Reading a minibinder's interface with a bacterial GGDEF protein

Our target is a bacterial GGDEF domain-containing protein, possibly just one domain of it, from a family best known for making the messenger cyclic di-GMP.

The target's sequence: MLRETVSKIFGLQREIKDLRTKVEELSWDEPFGMWTRGAFLQFCRVMPRGIKTVAFIDFDDIHSLNERYGYSEVNRRVRSTFSIPFRRSDLIARWFSGDEIVILLDCDREGAELKIAQLHESARRHRLTFTYEIGEWDVGRQSILKVMENLSVKTSRKKTSSRNR

The starting binder, a 77-residue miniprotein: MDKEKLKEFARKLIKAPKEERLKLFLDFAKENGVSVLDNLFAMAMAQAFREISPTGKEANKNIKILFKLLEEARKRQ

Folding the sequences together gives this model.
């Protein structure tokens, strides 16, 4: 009985992992007009060695905005925010939720801050604000997942700190 | 590389028999002096597939073809 229960739990864990893998095979997020997390990770796997700049963006108050205006309108605002110019080498993708976006930029930190400033102005024109973090990814020496985890934690701490102030 | 050339090739890949796609893909890369392991080439091809696709659903289907070709090409390198 216990042995069969443990085996069933491991079987369910494998099934969940398999379903997540299938979802991550989807490549384009049409409502947001950007790459999915799965596509982003596939591009990262073929990325040549070197230092890349990564920006993590977390749009503010998305739950409240969805309640007030509906998912379709809020998704359109997010999509429109990213209509500013980007280089062909830039990657813009969904992360885990509809309010989390990752951008891989072919520039240094100073250039990334300038692009983020443009993005903030675009977001304001579409009545959105966001919290962000910028970091570096040493391709071939660091896991992109660990880089993203660190940026996500830093962004979350910024949101919590701002709310308590 | 010319954006219209990539789109034309992407259309050719979609129309080609499944079993011929890898050869076409490797030949195209060789003829144009690009590595199938080059991320900028992979991104440009994915963008080409997206732009020729009439819907997001079709784009997802077509880009999946590309990612499978990239994985197969990597095994041969």
């Amino acid at each position: 009985m216990l042995r069969e229960t443990v085996s069933k739990i491991f079987g369910l864990q494998r099934e969940i992992k398999d379903l997540r893998t299938k979802v991550e095979e989807l490549s384009w997020d049409e409502p947001f007009g950007m790459w999915t997390r799965g596509a982003f990770l596939q591009f990262c796997r073929v990325m040549p060695r070197g230092i890349k700049t990564v920006a993590f963006i977390d749009f503010d108050d998305i739950h409240s905005l969805n309640e007030r205006y509906g998912y379709s309108e809020v998704n359109r605002r997010v999509r429109s925010t990213f209509s500013i110019p980007f280089r062909r080498s830039d990657l813009i993708a969904r992360w885990f939720s509809g309010d989390e976006i990752v951008i891989l930029l072919d520039c240094d930190r100073e250039g990334a801050e300038l692009k983020i400033a443009q993005l903030h102005e675009s977001a304001r024109r579409h009545r959105l604000t966001f919290t962000y973090e910028i970091g570096e990814w040493d391709v071939g020496r660091q896991s992109i997942l660990k880089v993203m985890e660190n940026l996500s934690v830093k962004t979350s701490r910024k949101k919590t700190s701002s709310r308590n102030r | 590389m010319d954006k219209e050339k990539l789109k034309e090739f992407a259309r050719k890949l979609i129309k080609a028999p499944k079993e011929e796609r890898l050869k076409l893909f490797l030949d195209f890369a060789k003829e144009n002096g690009v590595s199938v392991l080059d991320n900028l080439f992979a991104m440009a091809m994915a963008q080409a597939f997206r732009e020729i696709s009439p819907t997001g659903k079709e784009a997802n289907k077509n880009i999946k073809i590309l990612f499978k070709l990239l994985e197969e090409a990597r095994k041969r390198q």

The site combines helical target residues such as Q42, F43 and V46, loop residues such as S27, W28, W35 and S89, and L91 on a strand. The binder faces it mainly with its third and fourth helices. All the structures and binding effects we discuss are computed, and none has been measured. Each mutant is made from the best design so far and compared with it.

1. In helix 3, the binder's R50 lies against the target's W28. Is R50->Q a better binder, a worse one, or equivalent? Worse, by prediction, so we keep the starting design. The mutant cannot be placed on the target with confidence, leaving no new contacts to read. Arginine's long, positively charged side chain can lie favorably along an aromatic ring, which may be what glutamine lacks.

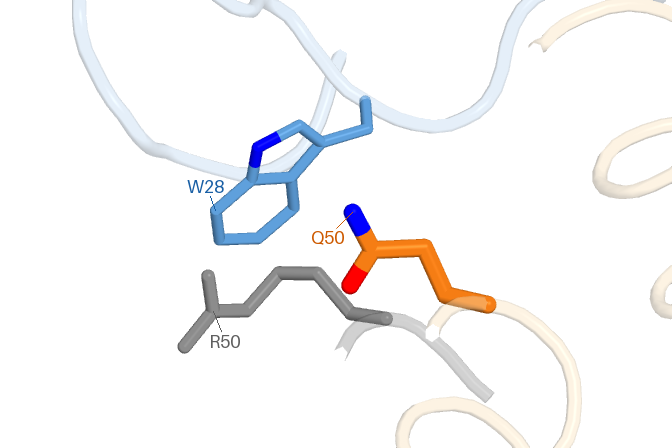
R50->Q beside the target's W28, with the old side chain in gray, the new one in orange and target residues in blue. Here and below, any dashes link polar atoms that lie close in one sampled model; only those that persist from model to model count as bonds in the text.

2. The binder's L40, also in helix 3, rests on the target's R88 and S89. If we introduce L40->V, is binding predicted to drop? No, it is predicted to rise sharply, and this becomes the best design so far. Valine meets the same residues, while a salt bridge from the binder's K64 to the target's E25 disappears. A shorter side chain might seat the helix more comfortably, but the contacts do not explain the gain.

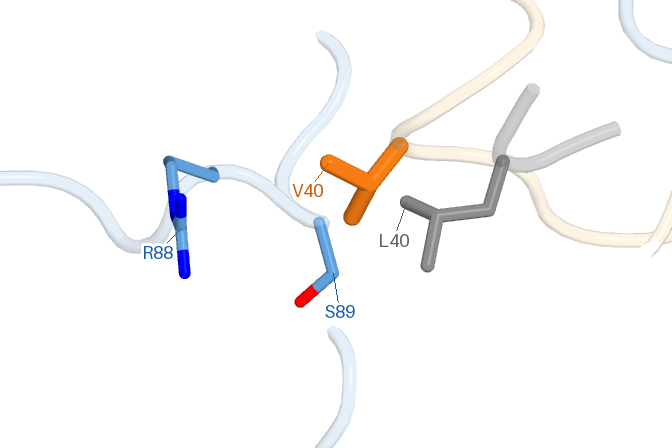
L40->V with the target's R88 and S89.

3. Next door, the binder's N39 only grazes the target's M47 and S89. Does N39->W affect binding? It seems to: predicted binding weakens, and asparagine stays. Yet tryptophan reaches the target's F43, M47, P48, S89 and L91 and hydrogen-bonds to the S89 backbone, while the binder's I63 gains the target's W35. Touching more need not mean fitting better, and the large ring may be awkward to accommodate here.

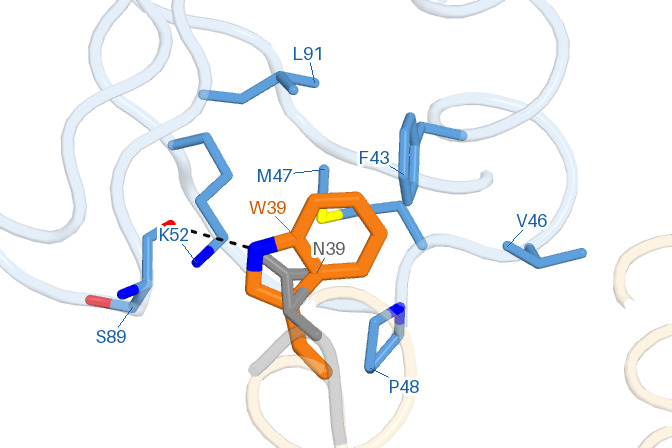
N39->W among target residues including F43, M47, P48, S89 and L91.

4. In helix 4, the binder's F67 sits against the target's Q42 and F43. How would you rate F67->L: better, worse, or equivalent? Far worse in the prediction, so we discard it. No reliable bound arrangement emerges. Leucine is still hydrophobic, which suggests that this patch needs the breadth and flat face of a ring as well.

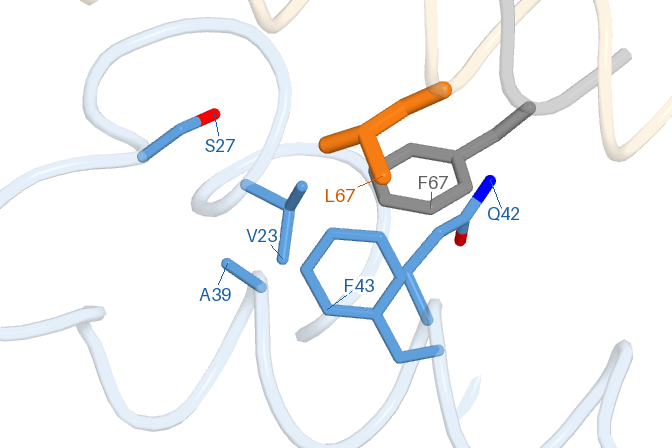
F67->L near the target's A39, Q42 and F43.

5. The binder's M43, in helix 3, contacts the target's F43, S89 and L91. Suppose we make M43->P; should we expect binding to fall? No, it is predicted to stay about level, and we keep methionine. Proline still meets the target's F43 and L91. The binder's N39 gains the target's P48, while the binder's R74 loses the target's V46 and a hydrogen bond to the M47 backbone. Proline often disrupts helices, but may be tolerated this near the start of one.

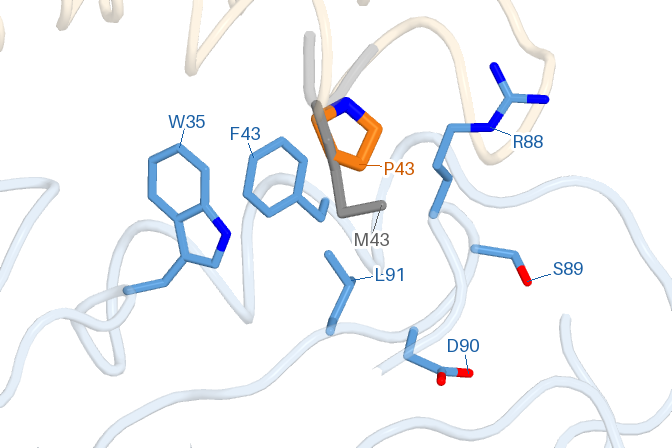
M43->P with target residues including F43, S89 and L91.

6. The binder's L70, in helix 4, leans on the target's V46. Can you tell whether L70->Y changes binding? It appears to: modelled binding weakens greatly, so leucine remains. Tyrosine still touches the target's V46, but the binder's Q47 leaves the target's W35, and the binder's R74 loses its hydrogen bond to the target's M47 backbone. The larger, more rigid side chain probably nudges its neighbors out of place.

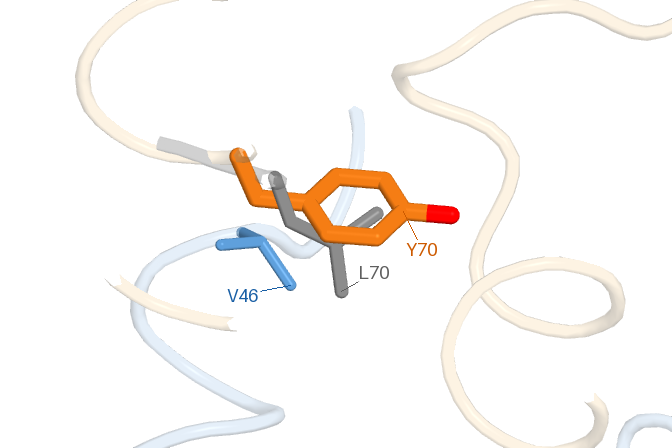
L70->Y against the target's V46.

7. In the loop before helix 3, the binder's L37 just brushes the target's P48. Does L37->P give a better binder, a worse one, or an equivalent one? A far better one, by prediction, and it joins V40 in the best design so far. Proline itself hardly touches the target, at V46. But the binder's D38 now rests on the target's P48, and the binder's N39 settles against the target's V46 with a backbone-to-backbone hydrogen bond. In exchange, the binder's V40 and Q47 leave the target's R88 and W35 respectively, and the binder's R74 loses its bond to the target's M47 backbone. Proline restricts the backbone, so it plausibly holds this loop in a shape that presents its neighbors well.

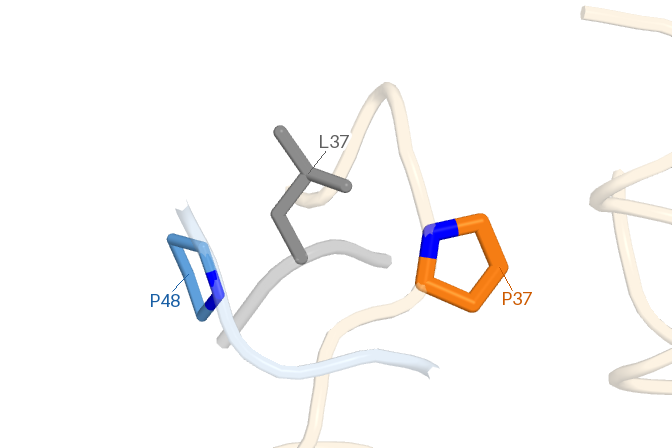
L37->P near the target's P48.

8. The binder's N39 now lies against the target's V46 and M47, backbone bonded to V46. Assume we introduce N39->W in this setting; is binding predicted to drop? Yes, steeply, and we keep asparagine. Tryptophan contacts the target's M47, S89 and L91, but the bond to V46 is gone. The binder's M43 gains the target's S89, while its D38, K64 and F67 lose the target's P48, E25 and A39 respectively. Tryptophan has now fared badly in both settings, probably because its bulk shifts how the binder sits.

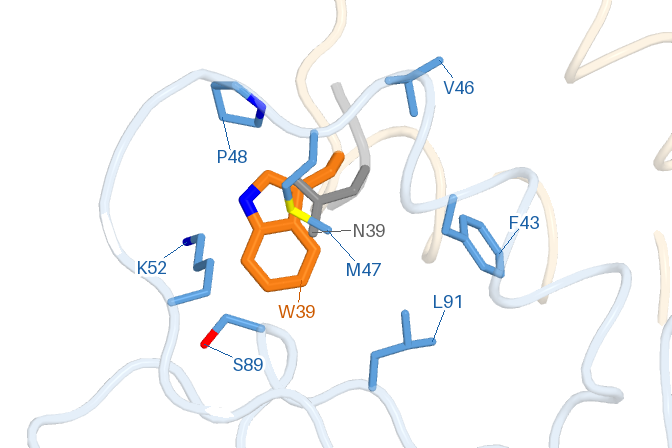
N39->W among target residues including V46, M47, S89 and L91.

9. The binder's P37 makes only glancing contact with the target's V46. Would P37->F make a difference to binding? It seems so: predicted binding is much weaker, and proline stays. Phenylalanine merely skims the target's P48. The binder's V40 and M43 gain contacts along the target's R88 to D90, but the binder's D38 loses the target's P48, and its N39 loses V46, hydrogen bond included. This largely undoes what proline brought, supporting the idea that position 37 matters through loop shape.

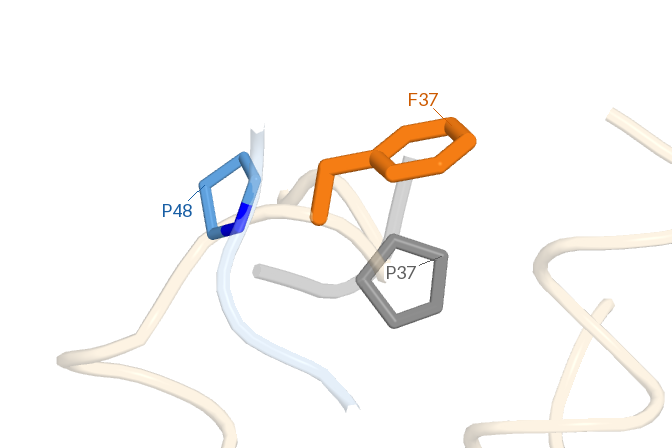
P37->F near the target's P48, with the old binder laid onto the new pose.

10. In helix 4, the binder's I63 rests against the target's S27. What is your verdict on I63->A: better, worse, or equivalent? Far worse, as computed, so we set it aside. Alanine scarcely reaches the target's S27, and the binder's R50 loses the target's W35. Even separating the like charges of the binder's R74 and the target's R45 does not rescue it. A lone methyl group probably cannot fill the space as isoleucine does.

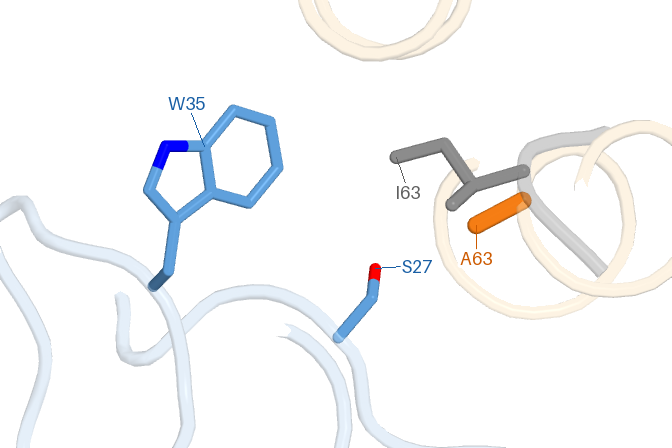
I63->A with the target's S27 and W35.

11. The binder's R50 now spans the target's W28 and W35. If we make R50->I, would you expect binding to drop? Yes, the predicted drop is large, and arginine stays. Isoleucine touches both tryptophans, though the binder's L70 loses the target's V46. Since neither polar glutamine nor hydrophobic isoleucine substitutes well, arginine's combination of reach and charge is probably what suits these rings.

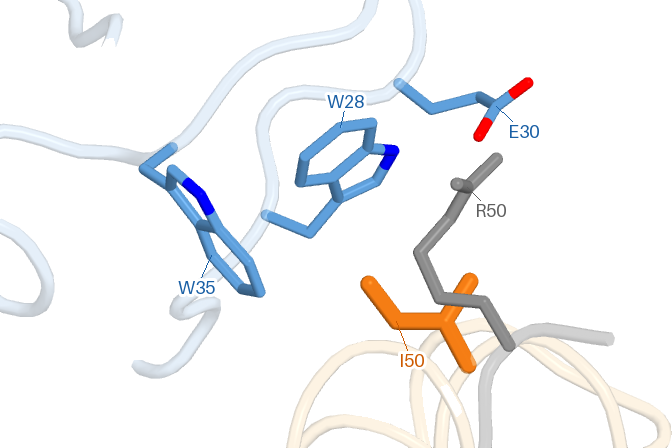
R50->I beside the target's W28, E30 and W35.

12. The binder's F67 now covers the target's A39, Q42 and F43. Does F67->Q alter binding? Apparently it does: predicted binding weakens greatly, and we keep phenylalanine. As with leucine, the mutant has no trustworthy placement on the target. Glutamine offers a polar amide to a largely nonpolar patch, and the two results together suggest that the ring is an anchor.

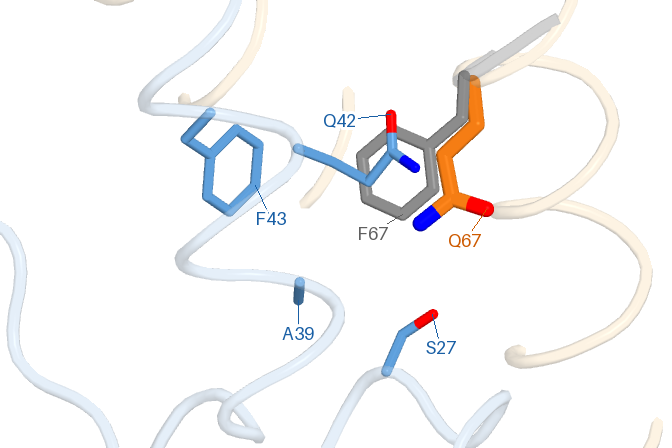
F67->Q near the target's A39, Q42 and F43, with the mutant laid onto the earlier design's pose.

13. Return to the binder's I63, against the target's S27. Is I63->M better, worse, or equivalent? It is predicted to be far worse, and is not kept. Methionine holds the target's S27 and reaches W35, but the binder's R50 loses W35, and its K64 and F67 lose the target's E25 and A39 respectively. A long, unbranched side chain may intrude where the arginine would otherwise lie.

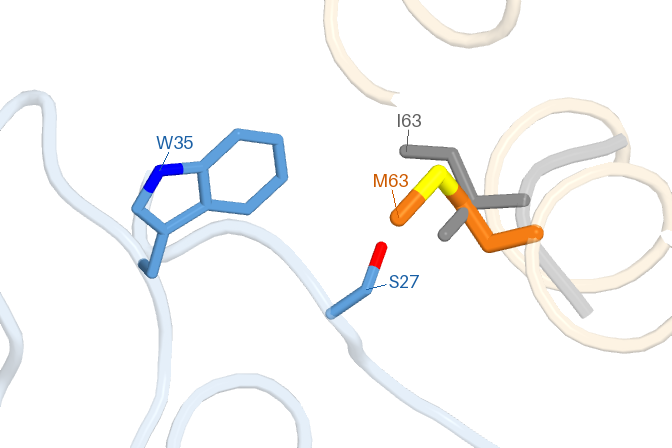
I63->M with the target's S27 and W35.

14. At the start of its chain, the binder's M1 lightly touches the target's R88. Suppose we introduce M1->F; is binding predicted to fall? No, it is predicted to hold about steady, and methionine stays. Phenylalanine makes the same faint contact. A chain end at the rim of the interface probably contributes little with either side chain.

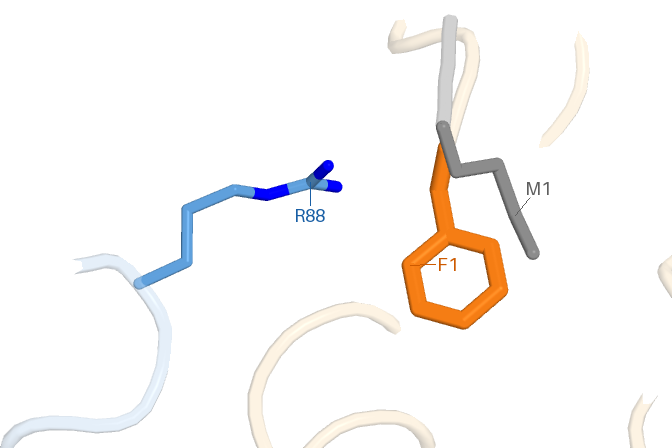
M1->F near the target's R88.

15. Consider again the binder's I63 and its contact with the target's S27. Does I63->V affect how the binder binds? It doesn't appear to: the prediction is about the same, so we retain isoleucine. Valine preserves the contact with the target's S27. Both side chains branch at the beta carbon, right beside the backbone, and that shared shape may matter more than isoleucine's extra carbon.

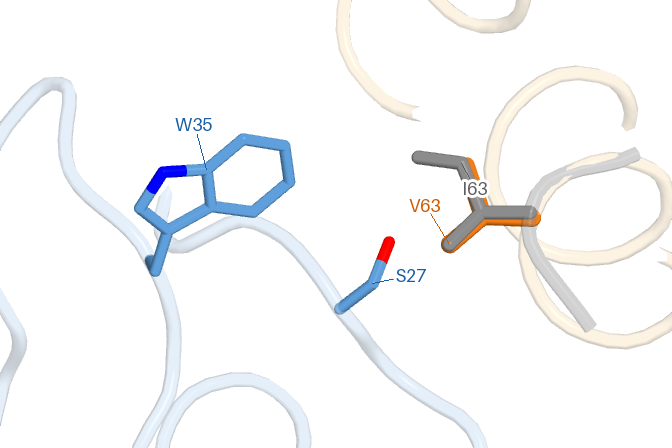
I63->V with the target's S27 and W35.

16. The binder's Q47, in helix 3, only skirts the target's W35. How does Q47->I compare: better, worse, or equivalent? Far worse, according to the prediction, and glutamine remains. Isoleucine actually makes fuller contact with the target's W35, so the contacts offer no explanation. Perhaps this position suits a flexible, polar side chain.

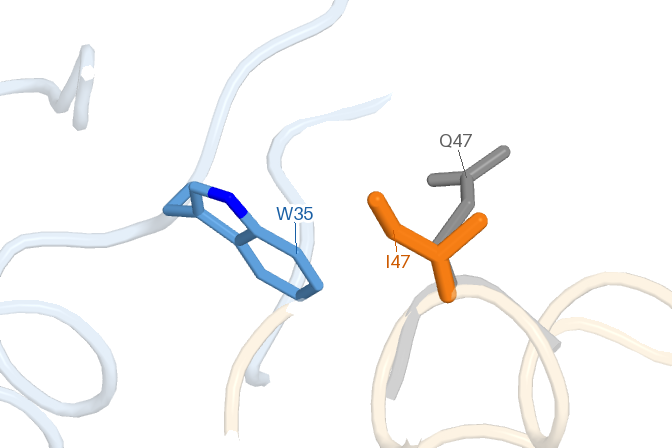
Q47->I beside the target's W35.

17. In helix 4, the binder's N60 touches the target's L26 and hydrogen-bonds to both the backbone and side chain of S27. With N60->P, is binding expected to drop? Yes, it is predicted to drop a long way, so we keep asparagine. Proline retains the target's L26 but has no donor for hydrogen bonding, and the bonds to S27 vanish. A new salt bridge from the binder's R50 to the target's E30 apparently cannot compensate.

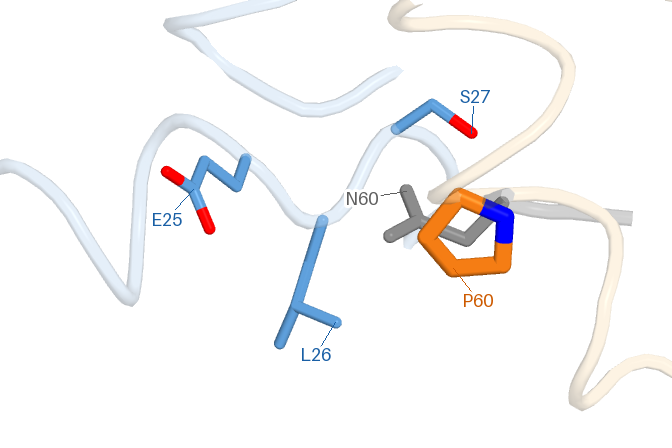
N60->P with the target's E25, L26 and S27.

18. Leucine is an isomer of isoleucine, the residue with which the binder's position 63 meets the target's S27. Does I63->L make any difference? It seems to: computed binding weakens greatly, and isoleucine stays. Leucine contacts the target's L26 instead. Across the interface, the binder's N39, V40 and M43 gain contacts at the target's R88 and S89, while its D38 and N39 lose the target's P48 and V46. Moving the branch outward seems to shift the whole binder, which fits a preference for beta branching here.

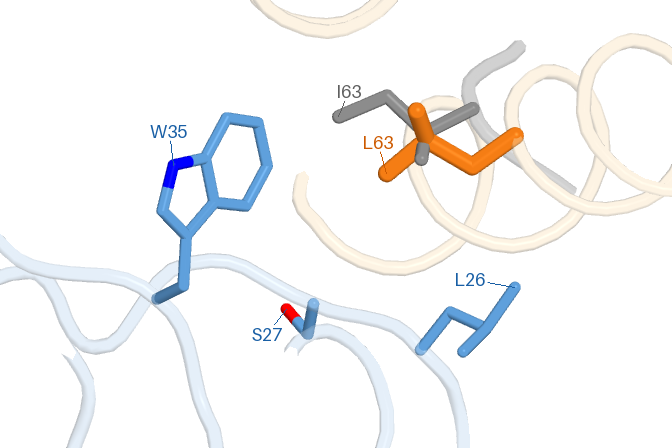
I63->L with the target's L26, S27 and W35.

The best design overall carries L40->V and L37->P. It is predicted to bind far better than the starting design, with a confidently modelled interface.

Its sequence: MDKEKLKEFARKLIKAPKEERLKLFLDFAKENGVSVPDNVFAMAMAQAFREISPTGKEANKNIKILFKLLEEARKRQ

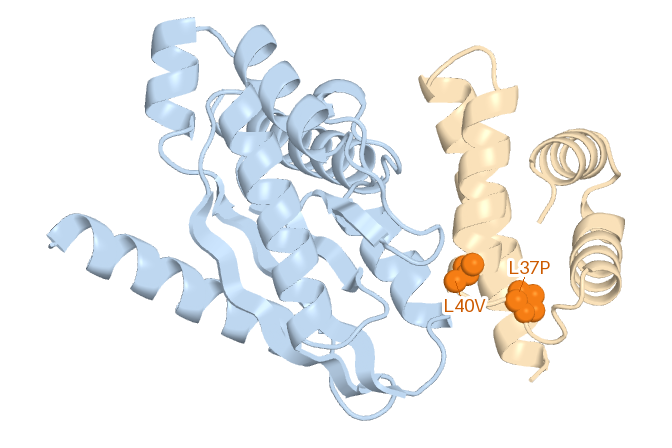
The whole final complex, with the target in pale blue, the binder in pale orange and the side chains that differ from the start as orange spheres.

So what does this target want from a binder? The predictions favor phenylalanine at binder position 67 over the target's A39, Q42 and F43, arginine at 50 across the target's W28 and W35, and hydrogen-bonding asparagine at 60 beside the target's S27. They favor beta-branched isoleucine or valine at 63, leucine over tyrosine at 70, and glutamine over isoleucine at 47. At the entry to helix 3, they favor proline at 37, compact asparagine at 39 and valine at 40, an arrangement that brings the binder's backbone to the target's V46. Binder positions 1 and 43 tolerate the changes tried.

The predictions argue against large aromatics at binder positions 37, 39 and 70, against giving up the ring at 67 or the hydrogen bonds at 60, and against choosing a side chain simply because it touches more of the target.